Fitting an antibody to a Bacteroidota acetyltransferase

This site mixes nonpolar side chains with exposed backbone, an asparagine and lysines. A binder must cover the greasy patches without leaving polar groups buried and unpaired.

Target acetyltransferase: MKCGANTLITDSDWHLEDARTGKPQPIVIEDNVWLGVNVTVLKGVRIGANSVIGAHSLVVKDIPANVIAAGNPCKVIKAL

Starting antibody Fv: VH: DVQLQESGPSLVKPSQTLSLTCSVTGDSITDDSWSWIRKFPGNRLEYMGYVNFEGGAYYNPSLKSRISITRDTSKNQYYLDLNSVTTEDTATYYCANWLRGYWGQGTLVTVSA VL: DIVLTQSPATLSVTPGNSVSLSCRASQSGIIIIHWYQQKSHESPRLLIKATDERASGIPSRFSGSGSGTDFTLSINSVETEDFGMYFCQQFLSMPATFGGGTKLEIK

All structures and outcomes here come from a prediction model and may not reflect real binding. Numbering is sequential along each chain. Each mutant is compared with the parent, the best design so far, which stays unless a replacement is stated.

1. Problem: Do tyrosine in place of heavy-chain Trp98 and prolines in place of light-chain Ile31 and Ile32 compromise binding? Solution: Yes, predicted binding weakens, with no reliable pose. Of these residues, only Ile32 has a steady contact, with target Ile68. Consecutive prolines may distort its loop, CDR-L1.

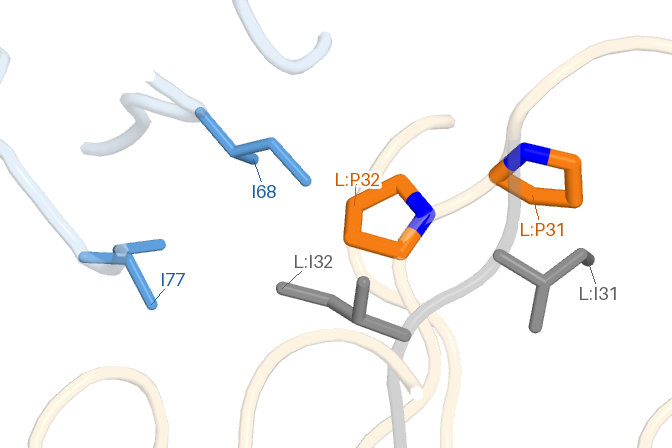
Prolines at light-chain 31 and 32 near target Ile68 and Ile77, with old side chains gray, new ones orange and the target blue. Throughout, dashed lines are the polar contacts of just the one model drawn; the text goes by what most predictions agree on, which may be fewer bonds.

2. Problem: Tighter or looser binding with tyrosine, threonine and arginine in place of heavy-chain Asp32, Tyr50 and Glu54, respectively? Solution: Much looser, the model predicts, and the pose is uncertain. In the parent, Asp32 in CDR-H1 forms a salt bridge with target Lys75, Tyr50 in CDR-H2 hydrogen-bonds to target His56 and Asn72, and Glu54 grazes target Leu58. Removing the charge pair may contribute.

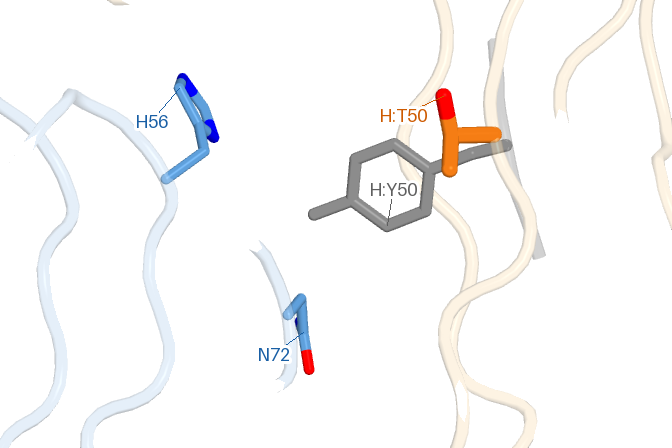
Threonine at heavy-chain 50, overlaid on the parent's pose, with target His56 and Asn72.

3. Problem: Does a mutant with alanine, asparagine and phenylalanine in place of heavy-chain Ser33, Tyr58 and Leu99 outperform the parent? Solution: No, it is predicted to bind far worse, without a dependable pose. Alanine lacks the hydroxyl Ser33 can offer target Asn72's backbone, and asparagine lacks the ring Tyr58 rests against target His56. Phenylalanine might also crowd CDR-H3, where Leu99 only brushes the target.

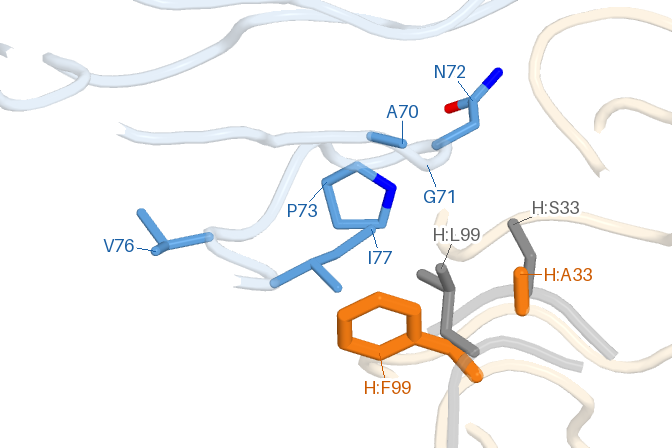
Heavy-chain Phe99 and Ala33, overlaid on the parent's pose, with target Ala70, Asn72 and Ile77.

4. Problem: How does serine in place of heavy-chain Asn52 affect recognition? Solution: Predicted recognition improves, and this mutant becomes the parent. Serine keeps this CDR-H2 position's packing and hydrogen bond with target Asn72 and adds a bond to its backbone, although heavy-chain Tyr50 loses its own bond to Asn72. The shorter side chain probably fits more closely.

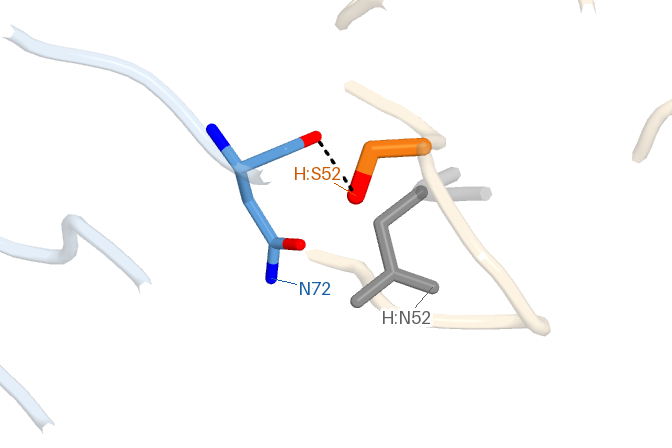
Serine at heavy-chain 52 beside target Asn72.

5. Problem: Is tyrosine in place of light-chain Ile32 deleterious to binding? Solution: Yes, in the prediction. Both side chains lie against target Ile68, so the contacts leave the decline unexplained.

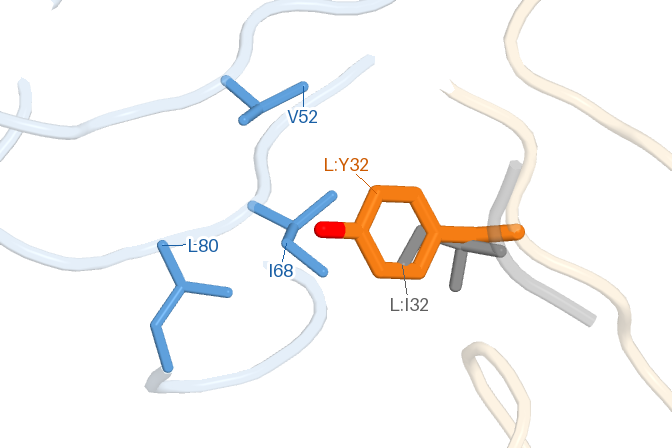
Tyrosine at light-chain 32 with target Val52, Ile68 and Leu80.

6. Problem: Do glutamine in place of heavy-chain Ser33 and tyrosines in place of light-chain Ile32 and Ser93 compromise binding? Solution: No, predicted binding strengthens, and all three carry forward. Gln33 preserves the bond to target Asn72's backbone. Tyr32 now reaches target Leu80 as well as Ile68. In CDR-L3, Tyr93 meets target Trp34, whereas serine only skimmed target Ala55. Broader nonpolar coverage may help, but since Tyr32 alone fared worse, context evidently matters.

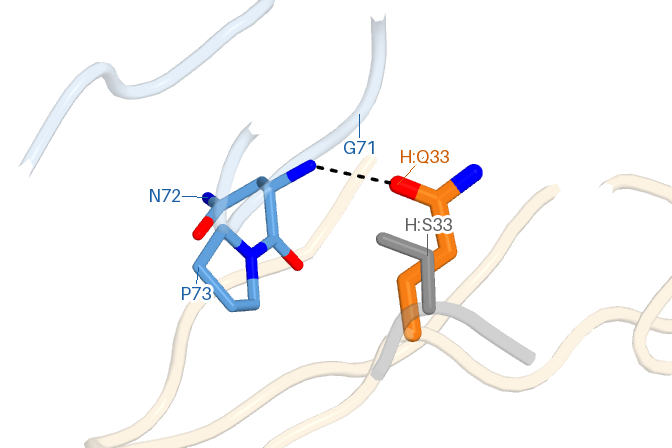
Glutamine at heavy-chain 33 with target Gly71, Asn72 and Pro73.

7. Problem: Tighter or looser binding with glutamate in place of heavy-chain Asp32, and valine and phenylalanine in place of light-chain Tyr32 and Leu92? Solution: Far looser, by prediction. Glutamate keeps the charge but loses the salt bridge to target Lys75, suggesting that length matters. Valine no longer reaches target Leu80. Phenylalanine gains other nonpolar contacts but gives up Leu92's contact with target Trp34 and its backbone bond to target Ala55.

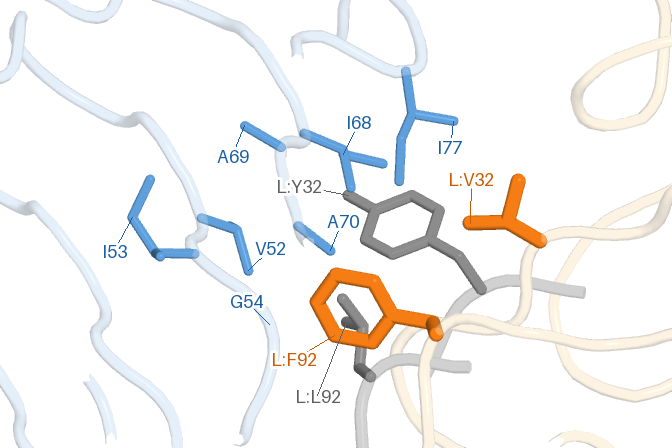
Light-chain Phe92 and Val32 with target Val52, Gly54 and Ile68.

8. Problem: Does a mutant with histidine and tyrosine in place of heavy-chain Asp32 and Leu99, and leucine in place of light-chain Tyr93, outbind the parent? Solution: No, its computed binding is much poorer. Tyr99 contacts target Lys75 rather than Ala70, and Leu93 still touches target Trp34. Lys75 loses both its salt bridge and its bond to heavy-chain Asp31's backbone, a plausible cost.

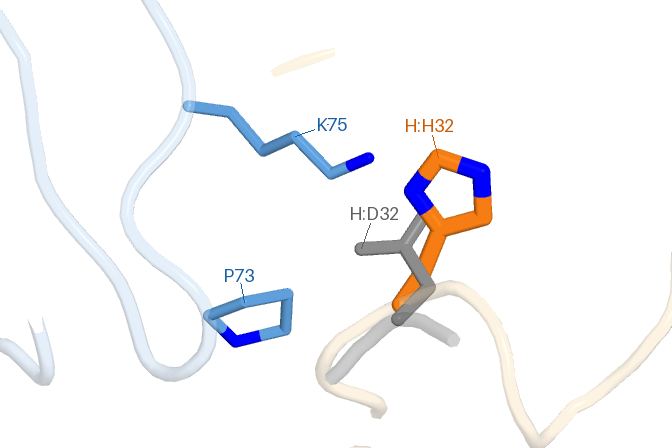
Histidine at heavy-chain 32 with target Pro73 and Lys75.

9. Problem: What does leucine in place of heavy-chain Tyr50 do to recognition? Solution: Predicted recognition is essentially unchanged, and the parent stays. Tyrosine's bond to target His56's backbone and its packing against Asn72 disappear, while heavy-chain Gln33 picks up target Gly71. Those tyrosine contacts appear dispensable here.

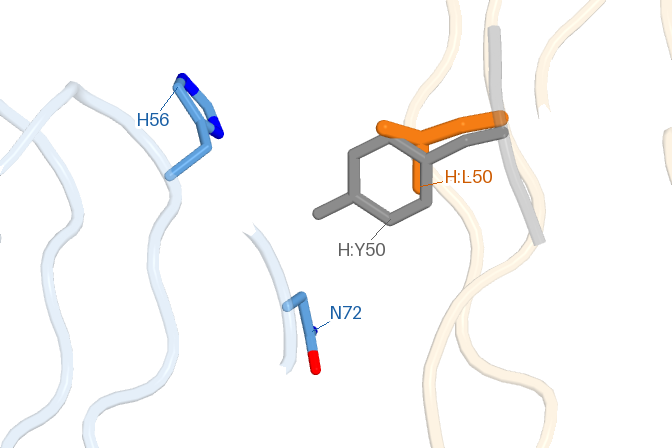
Leucine at heavy-chain 50 with target His56 and Asn72.

10. Problem: Are arginine and tyrosine in place of heavy-chain Tyr50 and Phe53, with leucine in place of light-chain Asp52, deleterious? Solution: Yes, severely so in the model, which finds no trustworthy pose. Leucine cannot reproduce the CDR-L2 salt bridge from Asp52 to target Lys78. Arginine brings charge near target His56, and tyrosine adds a hydroxyl where Phe53 covers target Leu58, Asn72 and Pro73. Any could contribute.

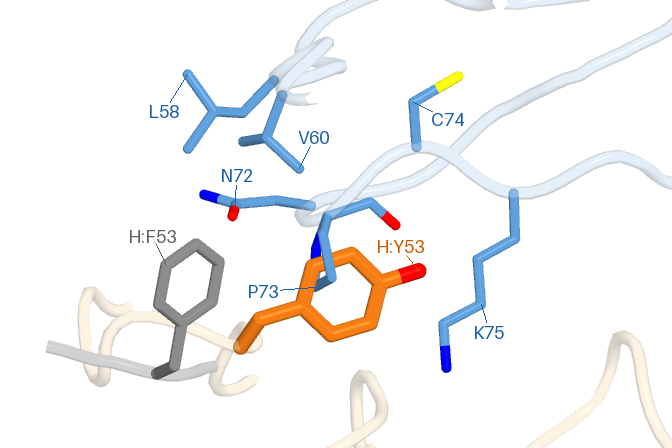
Tyrosine at heavy-chain 53, overlaid on the parent's pose, with target Leu58, Asn72 and Pro73.

11. Problem: Do arginine and aspartate in place of heavy-chain Asp31 and Tyr50, with glycine in place of light-chain Leu92, compromise binding? Solution: Yes, predicted binding falls sharply. Arg31 retains the backbone bond to target Lys75, while Asp50 makes no lasting contact. Glycine abandons target Trp34 and Val52 and the Ala55 backbone bond, and neighboring light-chain contacts lapse too. Leucine may help organize this patch.

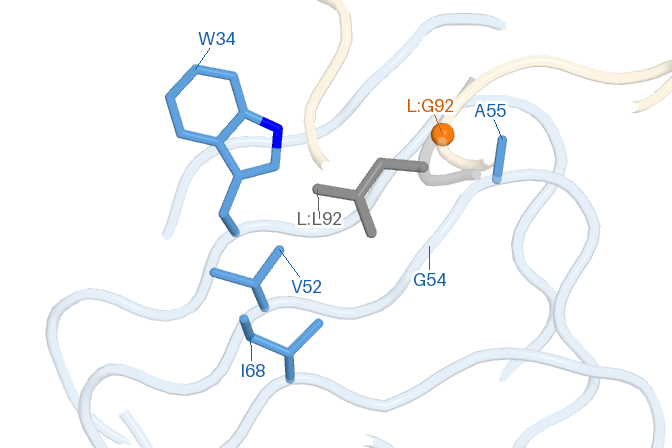
Glycine at light-chain 92 with target Trp34, Val52 and Ala55.

12. Problem: Tighter or looser binding with glutamate in place of light-chain Met94? Solution: Looser, as modelled. This CDR-L3 position still sits against target Ala55 and His56, so the penalty may come from partly burying a charge without a partner.

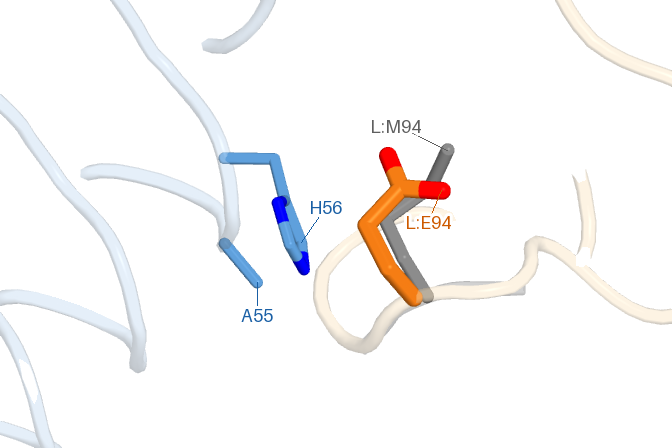
Glutamate at light-chain 94 with target Ala55 and His56.

13. Problem: Does histidine in place of light-chain Leu92 give a better binder than the parent? Solution: No, a far weaker one is predicted. Histidine keeps the backbone bond to target Ala55 and adds another hydrogen bond there, but leaves Trp34 and Val52. Heavy-chain Tyr50 and Tyr58 also lose target His56. An extra polar bond apparently cannot make up for leucine's nonpolar fit.

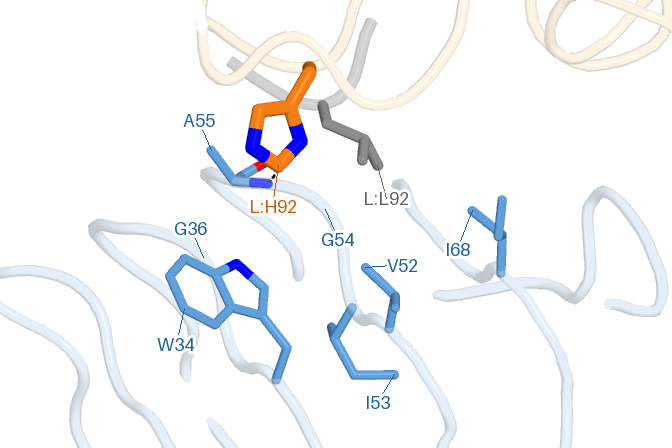
Histidine at light-chain 92 with target Trp34, Val52, Gly54 and Ala55.

14. Problem: How do methionines in place of heavy-chain Phe53 and light-chain Ile30, with valine in place of light-chain Ile33, affect recognition? Solution: Predicted recognition improves, and all three join the parent. Met53 keeps only target Pro73 among phenylalanine's partners, Met30 still covers target Trp34 and Val52, and position 33 remains without steady contact. Light-chain Leu92 gains target Ile68. Flexible methionines may let the surfaces settle together, though no substitution can be credited separately.

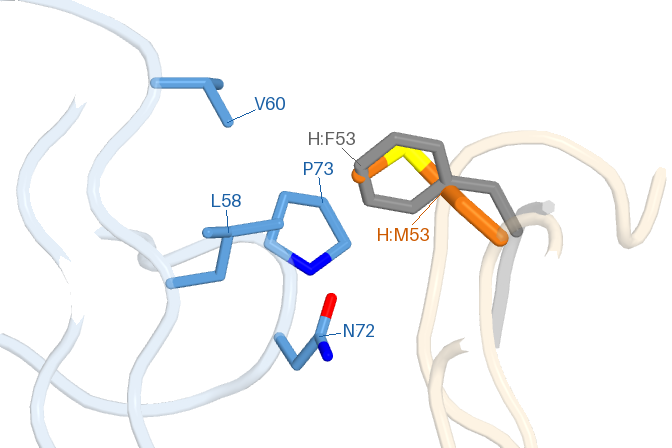
Methionine at heavy-chain 53 with target Leu58, Asn72 and Pro73.

15. Problem: Is asparagine in place of heavy-chain Ser52, with isoleucine and serine in place of light-chain Tyr32 and Tyr93, deleterious? Solution: Yes, the expected loss of binding is large. These reversions remove position 52's hydrogen bonds to target Asn72 and the tyrosines' contacts with target Leu80 and Trp34. Some contacts with target Ile77 and Lys78 also vanish, suggesting a wider loosening.

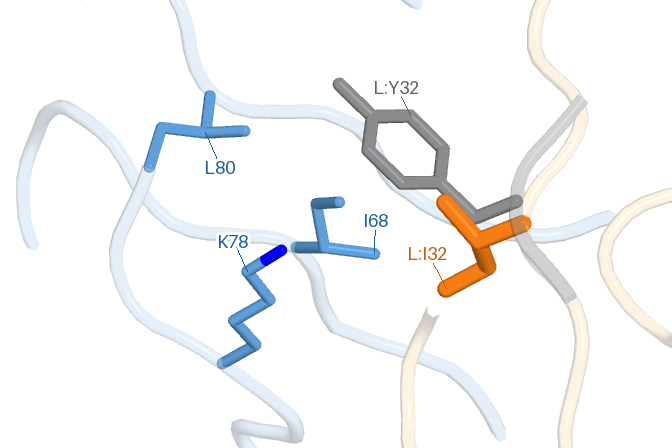
Isoleucine at light-chain 32 with target Ile68, Lys78 and Leu80.

16. Problem: Does tyrosine in place of light-chain Ala50 compromise binding? Solution: Yes, predicted binding drops steeply, and no convincing pose emerges. Ala50, in CDR-L2, nestles against target Lys78 and hydrogen-bonds to it through its own backbone. There is probably no room for a ring.

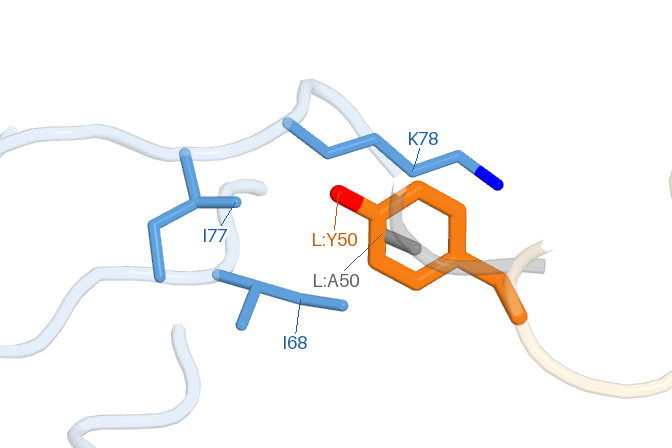
Tyrosine at light-chain 50 with target Ile68, Ile77 and Lys78.

17. Problem: Tighter or looser binding with glutamine in place of heavy-chain Tyr50, and arginine and isoleucine in place of light-chain Phe91 and Leu92? Solution: Much looser in the prediction, and in a different pose. Arg91 trades target Ile77 for Asn66 and Leu80, Ile92 moves to target Pro64 and Ala65, and Gln50 bonds to target Asp31 and Asn50. A charge facing nonpolar Ile77 may disfavor the original arrangement.

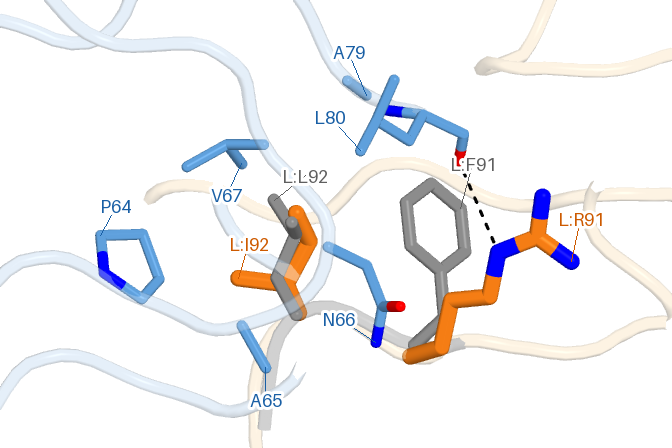
Light-chain Ile92 and Arg91 with target Pro64, Ala65 and Asn66, the parent overlaid on the mutant's pose.

The best design is mutant 14, predicted to bind far better than the starting antibody, with a confidently modelled interface.

Its sequence: VH: DVQLQESGPSLVKPSQTLSLTCSVTGDSITDDQWSWIRKFPGNRLEYMGYVSMEGGAYYNPSLKSRISITRDTSKNQYYLDLNSVTTEDTATYYCANWLRGYWGQGTLVTVSA VL: DIVLTQSPATLSVTPGNSVSLSCRASQSGMIYVHWYQQKSHESPRLLIKATDERASGIPSRFSGSGSGTDFTLSINSVETEDFGMYFCQQFLYMPATFGGGTKLEIK

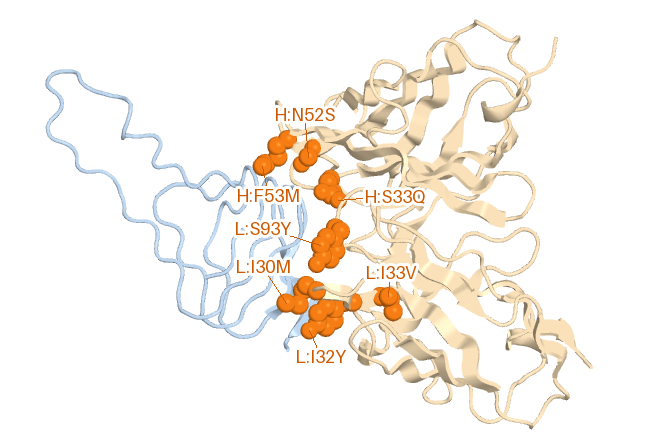
The final complex, with the target pale blue, the binder pale orange and side chains that differ from the start as orange spheres.

The predictions favor nonpolar cover from the light chain: Leu92 against target Val52, Gly54 and Ile68, with its backbone bonded to Ala55, Phe91 against Ile77, and uncharged Met94 against Ala55 and His56. Light-chain Met30, Tyr32 and Tyr93 extend that cover over target Trp34 and Leu80, though their support comes only from combined substitutions.

For polar partners, the predictions favor small heavy-chain Ser52 at target Asn72, with Gln33 also bonding there. They suggest keeping heavy-chain Asp32 and light-chain Asp52 opposite target Lys75 and Lys78, although neither is tested alone. Heavy-chain position 50 tolerates leucine. The clearest things to avoid are bulk at light-chain 50, a polar ring at light-chain 92 and negative charge at light-chain 94.